The target was tachylectin from Streptacidiphilus jiangxiensis.

Target sequence: MTQVTSTFDGTGDIFAVDGSGNLFRYHAPNYYGSQRTQIGTSWNTMSQIVGVGNTTGSGSDDIIAVDASTGILYRYTGPNYYGSQKVQIGTSWNTMTNLAAIPGNGTTDLLATNISTQNLYRYTGPNYSGSTATQVGNGW

Starting binder sequence: MSFKQQIKNAMLNFLASVLQKLGKASDKDIKKLVKFVKKGVKEISKKYSTPDDALKDIAKAAKKFKKKLK

The two are predicted to dock like this:
């Protein structure tokens, strides 16, 4: 596994990407490999992935991901996370690290660390616009 | 991403879901999460050489974090 993230849907499940770029869902509480479901391929193109729960009202969980080559932040809608259905929601996210979903006030918000300053920010979902950023830490 | 950063990221994601389940979203709650993750990353990154091997201990850390919030 090269990346793991919570599905952020209350189940305790995780999304994980292996060394070959395969995306899996593992089930709480034991995360047995025999019980995982493969849900995608070619996810090694993303530098970071974050499960954010159902942010679009579609009834399926969403994943946001940073394209390593472009720095573009995309939202993928479940259950299949097809690239043809992805939506660009941000740019310059290659300047950020340690992305993680957090709860907001009726939203799924995002923690992210600015690589150059080491400041930790909270962004308001579902689009995580830079205008929503508030600093919640430093030295990260 | 370095191994230590992979553990940090995994712990942030796992433990933030604990806050979601408890309905805790304040900046104070987030700062508690950040502090707990810093400690946990040190401990878990010393025990393991891959994130896969660390997943069970990361899940155990989530249970400990939940108890600290109550």
């Amino acid at each position: 596994m090269t990346q793991v993230t919570s599905t952020f849907d209350g189940t305790g499940d995780i999304f994980a990407v292996d060394g070959s770029g395969n995306l899996f869902r593992y089930h709480a509480p034991n995360y047995y490999g025999s019980q995982r479901t493969q849900i995608g391929t070619s996810w090694n193109t993303m530098s970071q992935i974050v499960g954010v729960g159902n942010t679009t009202g579609s009834g399926s969980d969403d994943i946001i991901a940073v394209d390593a080559s472009t720095g573009i932040l995309y939202r993928y809608t479940g259950p299949n996370y097809y690239g043809s259905q992805k939506v660009q929601i941000g740019t310059s996210w290659n300047t950020m690290t340690n992305l993680a979903a957090i709860p907001g006030n009726g939203t799924t918000d995002l923690l992210a660390t600015n690589i150059s300053t080491q400041n930790l920010y909270r962004y308001t979902g579902p689009n995580y616009s830079g205008s929503t950023a508030t600093q919640v830490g430093n030295g990260w | 991403m370095s191994f230590k950063q992979q553990i940090k990221n995994a712990m942030l994601n796992f433990l933030a879901s604990v806050l979601q389940k408890l309905g805790k979203a304040s900046d104070k709650d987030i700062k508690k999460l950040v502090k707990f993750v810093k400690k946990g990353v040190k401990e878990i990154s010393k025990k393991y050489s891959t994130p896969d091997d660390a997943l069970k201990d990361i899940a155990k850390a989530a249970k400990k974090f939940k108890k600290k919030l109550k």

All structures and binding outcomes described here were predicted computationally, and none was measured.

## Round 1: A25E

Our calculations indicated that A25E disfavored complex formation relative to the starting design, which remained the reference. In the binder's loop, A25 had rested against target P103 and G104, its backbone hydrogen bonded to target R122. The variant could not be placed reliably, so any crowding by the longer, charged glutamate was conjecture.

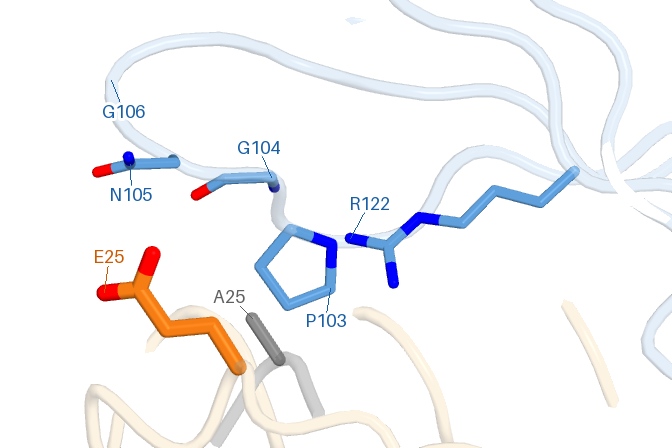
A25E near target P103, G104 and R122, with the old side chain gray, the new one orange and target residues blue. Throughout, dashed lines are the polar contacts of just the one model drawn; the text goes by what most predictions agree on, which may be fewer bonds.

## Round 2: N13R

The predicted verdict on N13R was an improved binder, and it became the reference. On helix 1, N13 had hydrogen bonded to target T5. Arginine kept the packing against target T5 and A100 while bonding to Q48 and the backbones of V4, I49 and L99. Its reach and multiple hydrogen bond donors probably suited these backbone carbonyls.

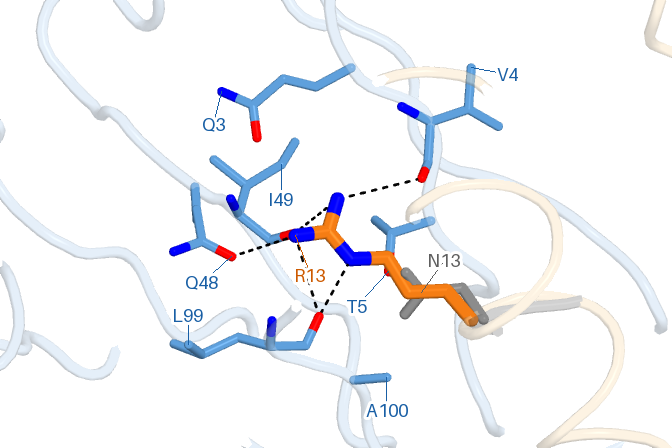
N13R with target V4, T5, Q48, I49, L99 and A100.

## Round 3: F14T

Relative to the reference, F14T was predicted to bind worse and was discarded. The helix 1 phenylalanine had lain against target I14 and Y31, whereas threonine made no lasting contact. It was probably too small and polar to cover this hydrophobic patch.

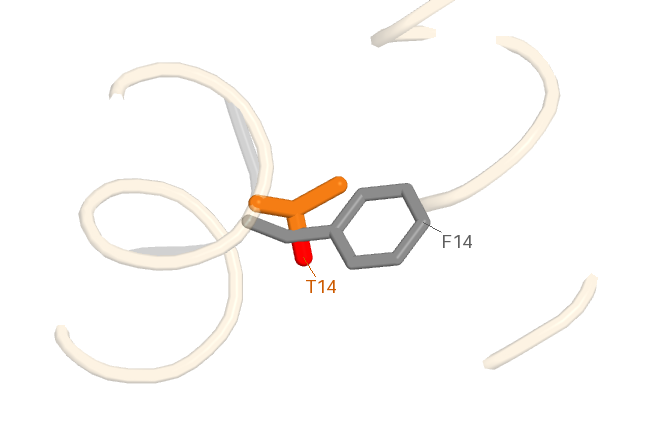
F14T, with the old binder overlaid on the new pose and no target residue close enough to draw.

## Round 4: P51L

P51L, in helix 3, strongly favored binding in the model and was carried forward. Proline had only grazed target M1, but leucine nestled against target M1, Q3 and V4. The added nonpolar contact apparently outweighed losses elsewhere, including the bond from binder R13 to the target V4 backbone.

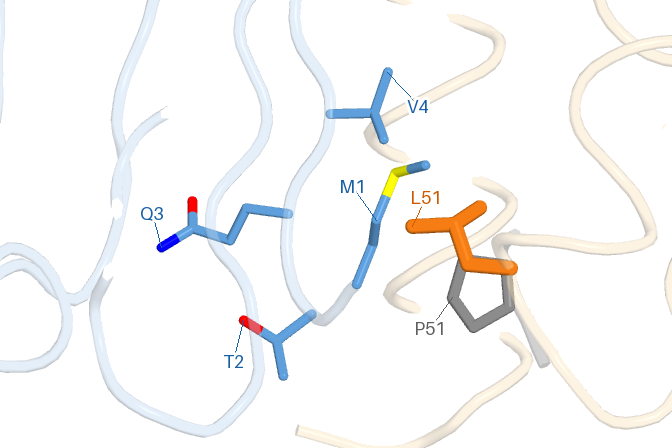
P51L with target M1, T2, Q3 and V4.

## Round 5: D52E

The calculations indicated that D52E was neutral toward complex formation, so it was not kept. Both acids at this helix 3 position touched target M1 and hydrogen bonded to its backbone, suggesting that the exposed chain end accommodated either length.

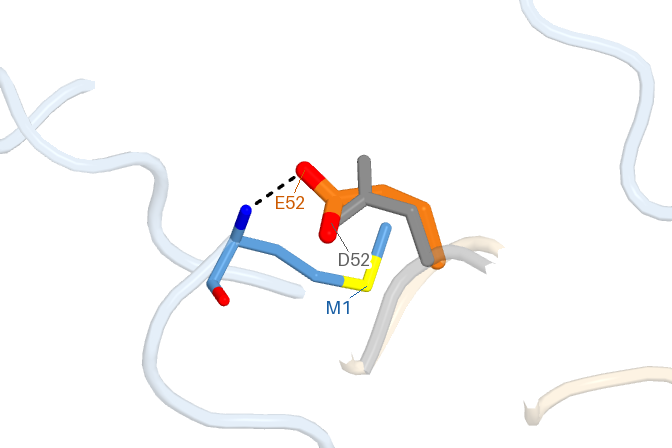
D52E beside target M1.

## Round 6: L19M

L19M was computed to be an equivalent binder, leaving the reference unchanged. Methionine, like leucine, leaned from helix 1 onto target P103, as might be expected of a similarly sized nonpolar side chain.

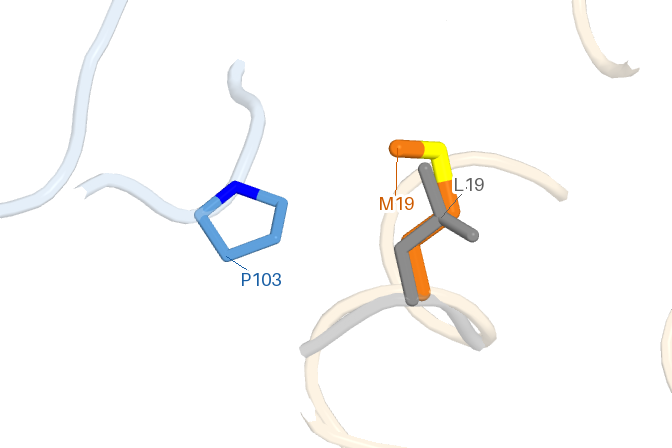
L19M beside target P103.

## Round 7: L55M

Compared with the reference, L55M was expected to bind about equally and was not adopted. This helix 3 side chain shifted from target I14 and Y31 to target V4, apparently trading one hydrophobic contact surface for another.

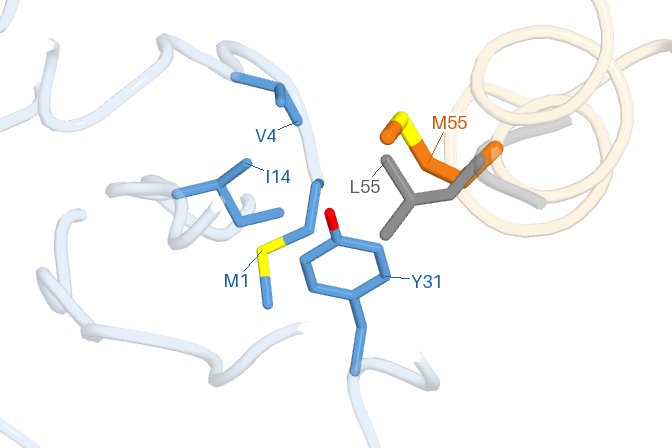
L55M with target M1, V4, I14 and Y31.

## Round 8: A16W

Within helix 1, A16W strongly disfavored predicted binding and was rejected. Alanine had sat just at the edge of contact with target F8, A101, I102 and P103. No dependable arrangement emerged for the variant, plausibly because the indole could not fit in so shallow a gap.

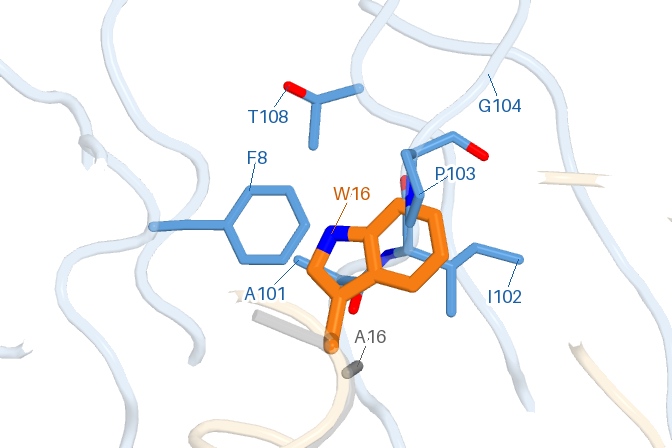
A16W overlaid on the earlier design's pose, with target F8, A101, I102 and P103.

## Round 9: K21H

Our calculations showed little effect of K21H on complex formation, and lysine was retained. At the end of helix 1, K21 had touched target G10, while histidine found no consistent partner. That contact therefore seemed dispensable.

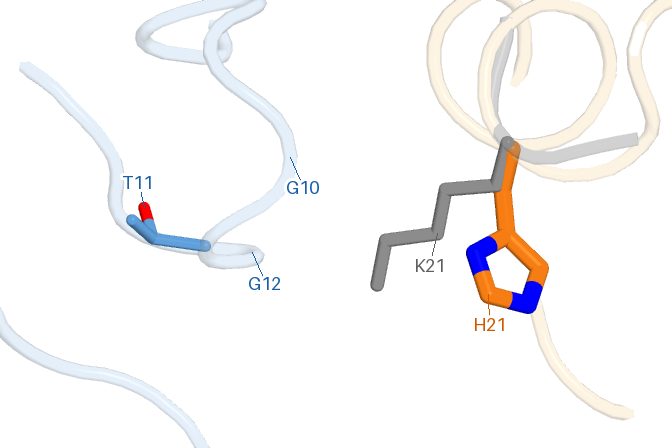
K21H near target G10, T11 and G12.

## Round 10: R13N

The reversion R13N was judged an impaired binder in the predictions, so arginine stayed. Asparagine bonded to target T5 and the L99 backbone, but gave up target Q48 and the I49 backbone. Arginine's reach thus appeared to matter with binder L51 present too.

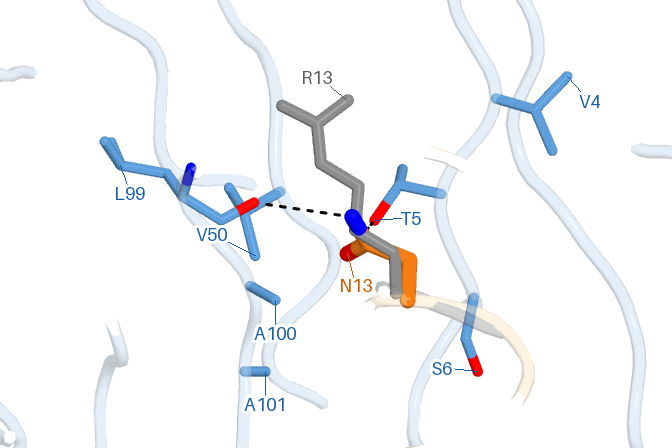
R13N with target V4, T5, L99 and A100.

## Round 11: K31Q, V34S and A59F

Relative to the reference, the combination of K31Q, V34S and A59F was predicted to bind better, and all three were carried forward. On helix 2, position 31 lost its faint contact with target V136, and S34 touched target W140 as valine had. On helix 3, F59 settled against target Y31, which alanine had scarcely reached. Elsewhere, binder Q5 and R13 gained hydrogen bonds to target T97 and Q3, respectively, while binder D27 lost its salt bridge with target R122. Aromatic packing was a plausible contributor, but no mutation was tested alone.

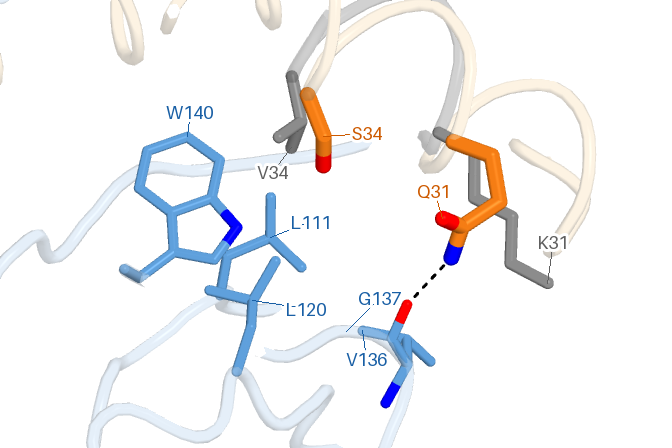
V34S and K31Q with target L111, L120, V136 and W140.

## Round 12: K38N

K38N, in helix 2, markedly disfavored modelled binding and was discarded. Lysine had lain along target W140 and hydrogen bonded to the backbones of N138 and G139. Asparagine kept only the tryptophan contact, probably being too short to reach those carbonyls.

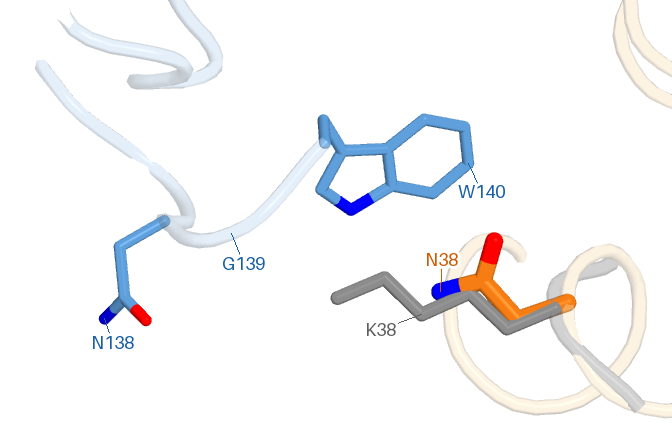
K38N with target N138, G139 and W140.

## Round 13: R13F, L19K and K38R

The calculations indicated that R13F, L19K and K38R together strongly disfavored complex formation, and none was kept. F13 touched target V4, T5, V50, L99 and A100 but could not form arginine's side-chain hydrogen bonds. K19 largely withdrew from target P103, whereas R38 reproduced lysine's contacts. The lost bonds at position 13 were a likely cause, although the effects could not be separated.

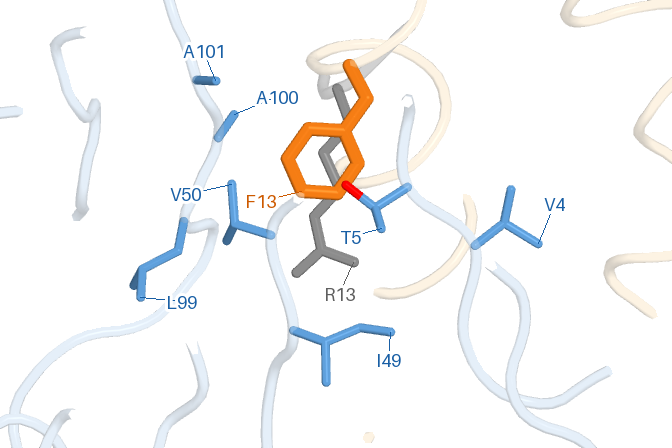
R13F with target V4, T5, V50, L99 and A100.

## Round 14: N9D

The computed verdict on N9D was a weaker binder, and it was set aside. On helix 1, asparagine had merely brushed target Q48 and N98. Aspartate gained a hydrogen bond to target N98, but binder Q5 lost its bond to that residue and binder R13 lost target Q3. The new carboxylate may have disturbed the neighboring polar network.

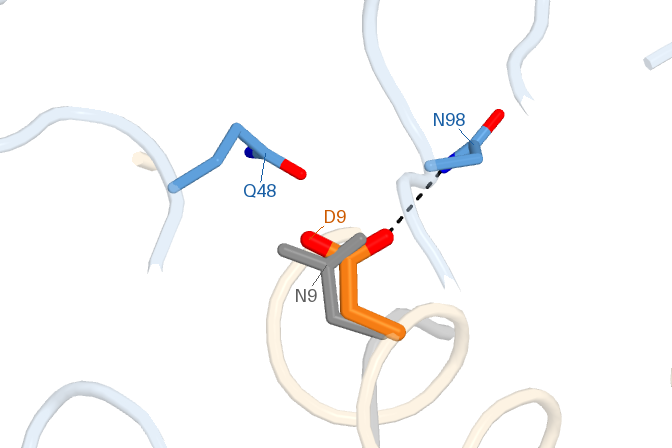
N9D with target Q48 and N98.

## Round 15: L12V

L12V was predicted to bind much as the reference did and was not retained. Valine preserved this helix 1 position's contacts with target N98, A100 and W140, suggesting that a smaller aliphatic group sufficed.

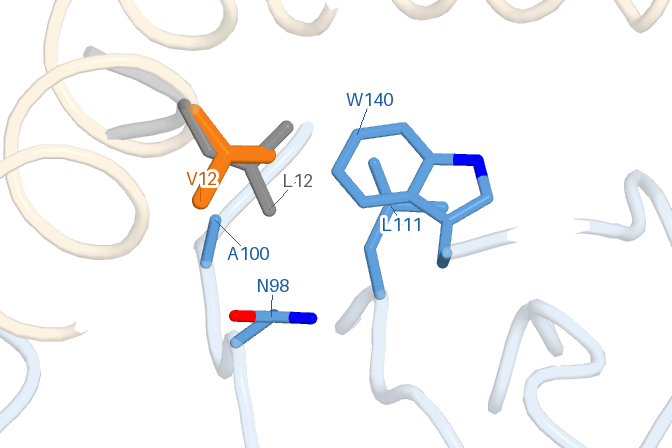
L12V with target N98, A100, L111 and W140.

## Round 16: A16M, Q31Y and L51V

Introduced together, A16M, Q31Y and L51V greatly disfavored predicted binding and were rejected. Binder A16 had lain close to the target, Q31 had lacked a stable partner, and L51 had covered target M1 through V4. The variant's placement was too uncertain to interpret. Crowding at position 16 or reduced coverage at 51 would fit earlier rounds, but neither was isolated.

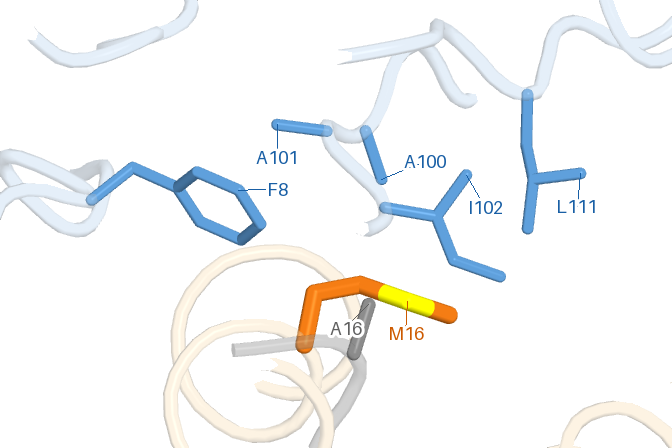
A16M with target F8, A100, A101, I102 and L111.

## Round 17: R13Y

Our calculations indicated that R13Y strongly disfavored complex formation, so the reference stood. Tyrosine touched only target T5, forfeiting the hydrogen bonds to target Q3, Q48 and the V4, I49 and L99 backbones. A rigid ring with one hydroxyl seemed a poor substitute for a flexible chain ending in guanidinium.

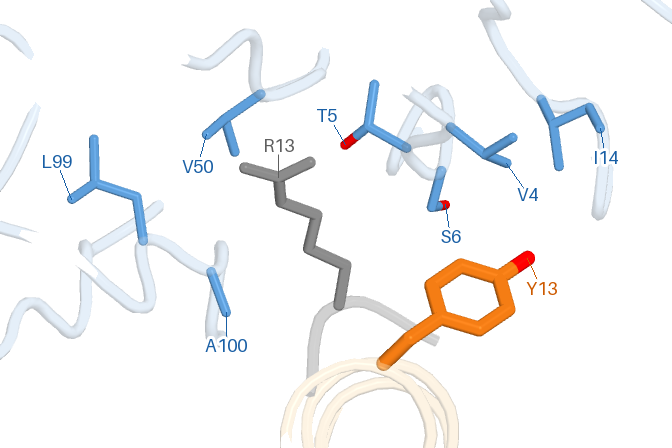
R13Y with target V4, T5, L99 and A100.

## Round 18: A16G

A16G emerged from the modelling as an equivalent binder, and alanine was kept. Glycine had the same marginal contact with target F8 and A101 through P103. Alongside A16W, this suggested that the position mainly needed to stay small.

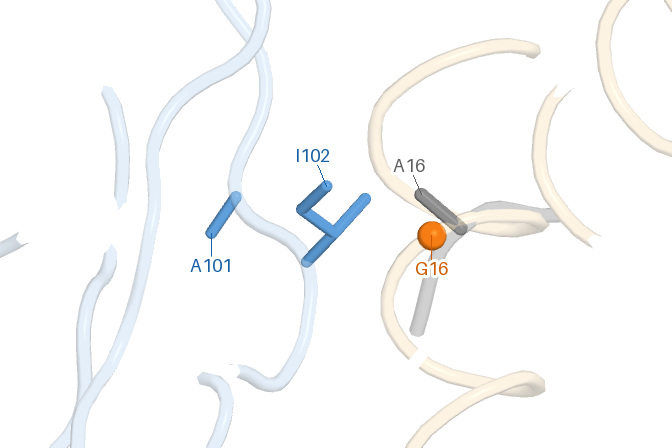
A16G beside target A101 and I102.

## Round 19: F14L

Relative to the reference, F14L was expected to bind similarly and was not adopted. Leucine retained target V4 and S6 while losing T5 and I14. Given the earlier threonine result, hydrophobic bulk appeared more important here than aromaticity.

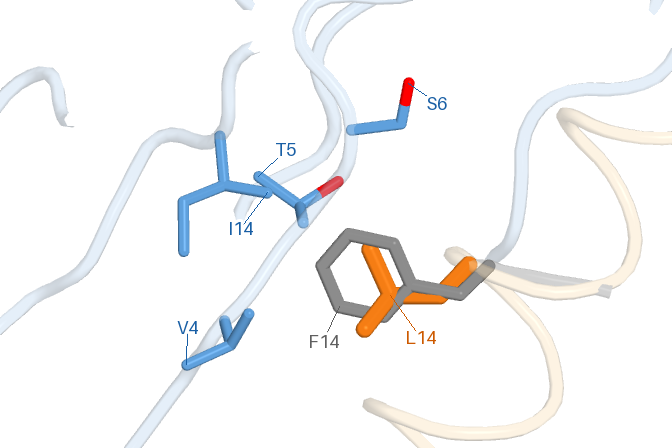
F14L with target V4, T5, S6 and I14.

## The resulting design

The best design was that of round 11, carrying N13R, K31Q, V34S, P51L and A59F. It was predicted to bind far better than the starting design, with a confidently modelled interface.

Final binder sequence: MSFKQQIKNAMLRFLASVLQKLGKASDKDIQKLSKFVKKGVKEISKKYSTLDDALKDIFKAAKKFKKKLK

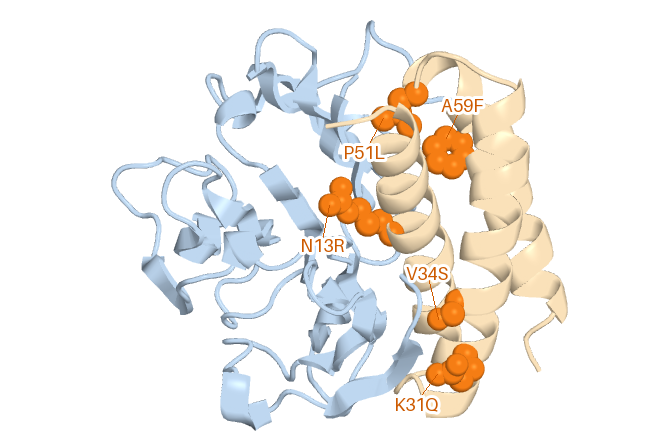
The final complex, with the target pale blue, the binder pale orange and side chains differing from the start as orange spheres.

The predictions favored long hydrogen bond donors at two binder positions: arginine at 13, reaching target Q3, Q48 and the V4, I49 and L99 backbones, and lysine at 38, reaching the target N138 and G139 backbones beside W140. They also favored leucine at binder position 51 against the target's N-terminus, and phenylalanine or leucine at 14 near target V4. Binder F59 against target Y31 belonged to a favorable combination, although its own contribution remained unresolved.

Binder position 16 was best kept small, while 12, 19, 52 and 55 tolerated conservative changes. The models argued against asparagine or tyrosine at 13, asparagine at 38, threonine at 14, tryptophan at 16, and acidic residues at 9 or 25.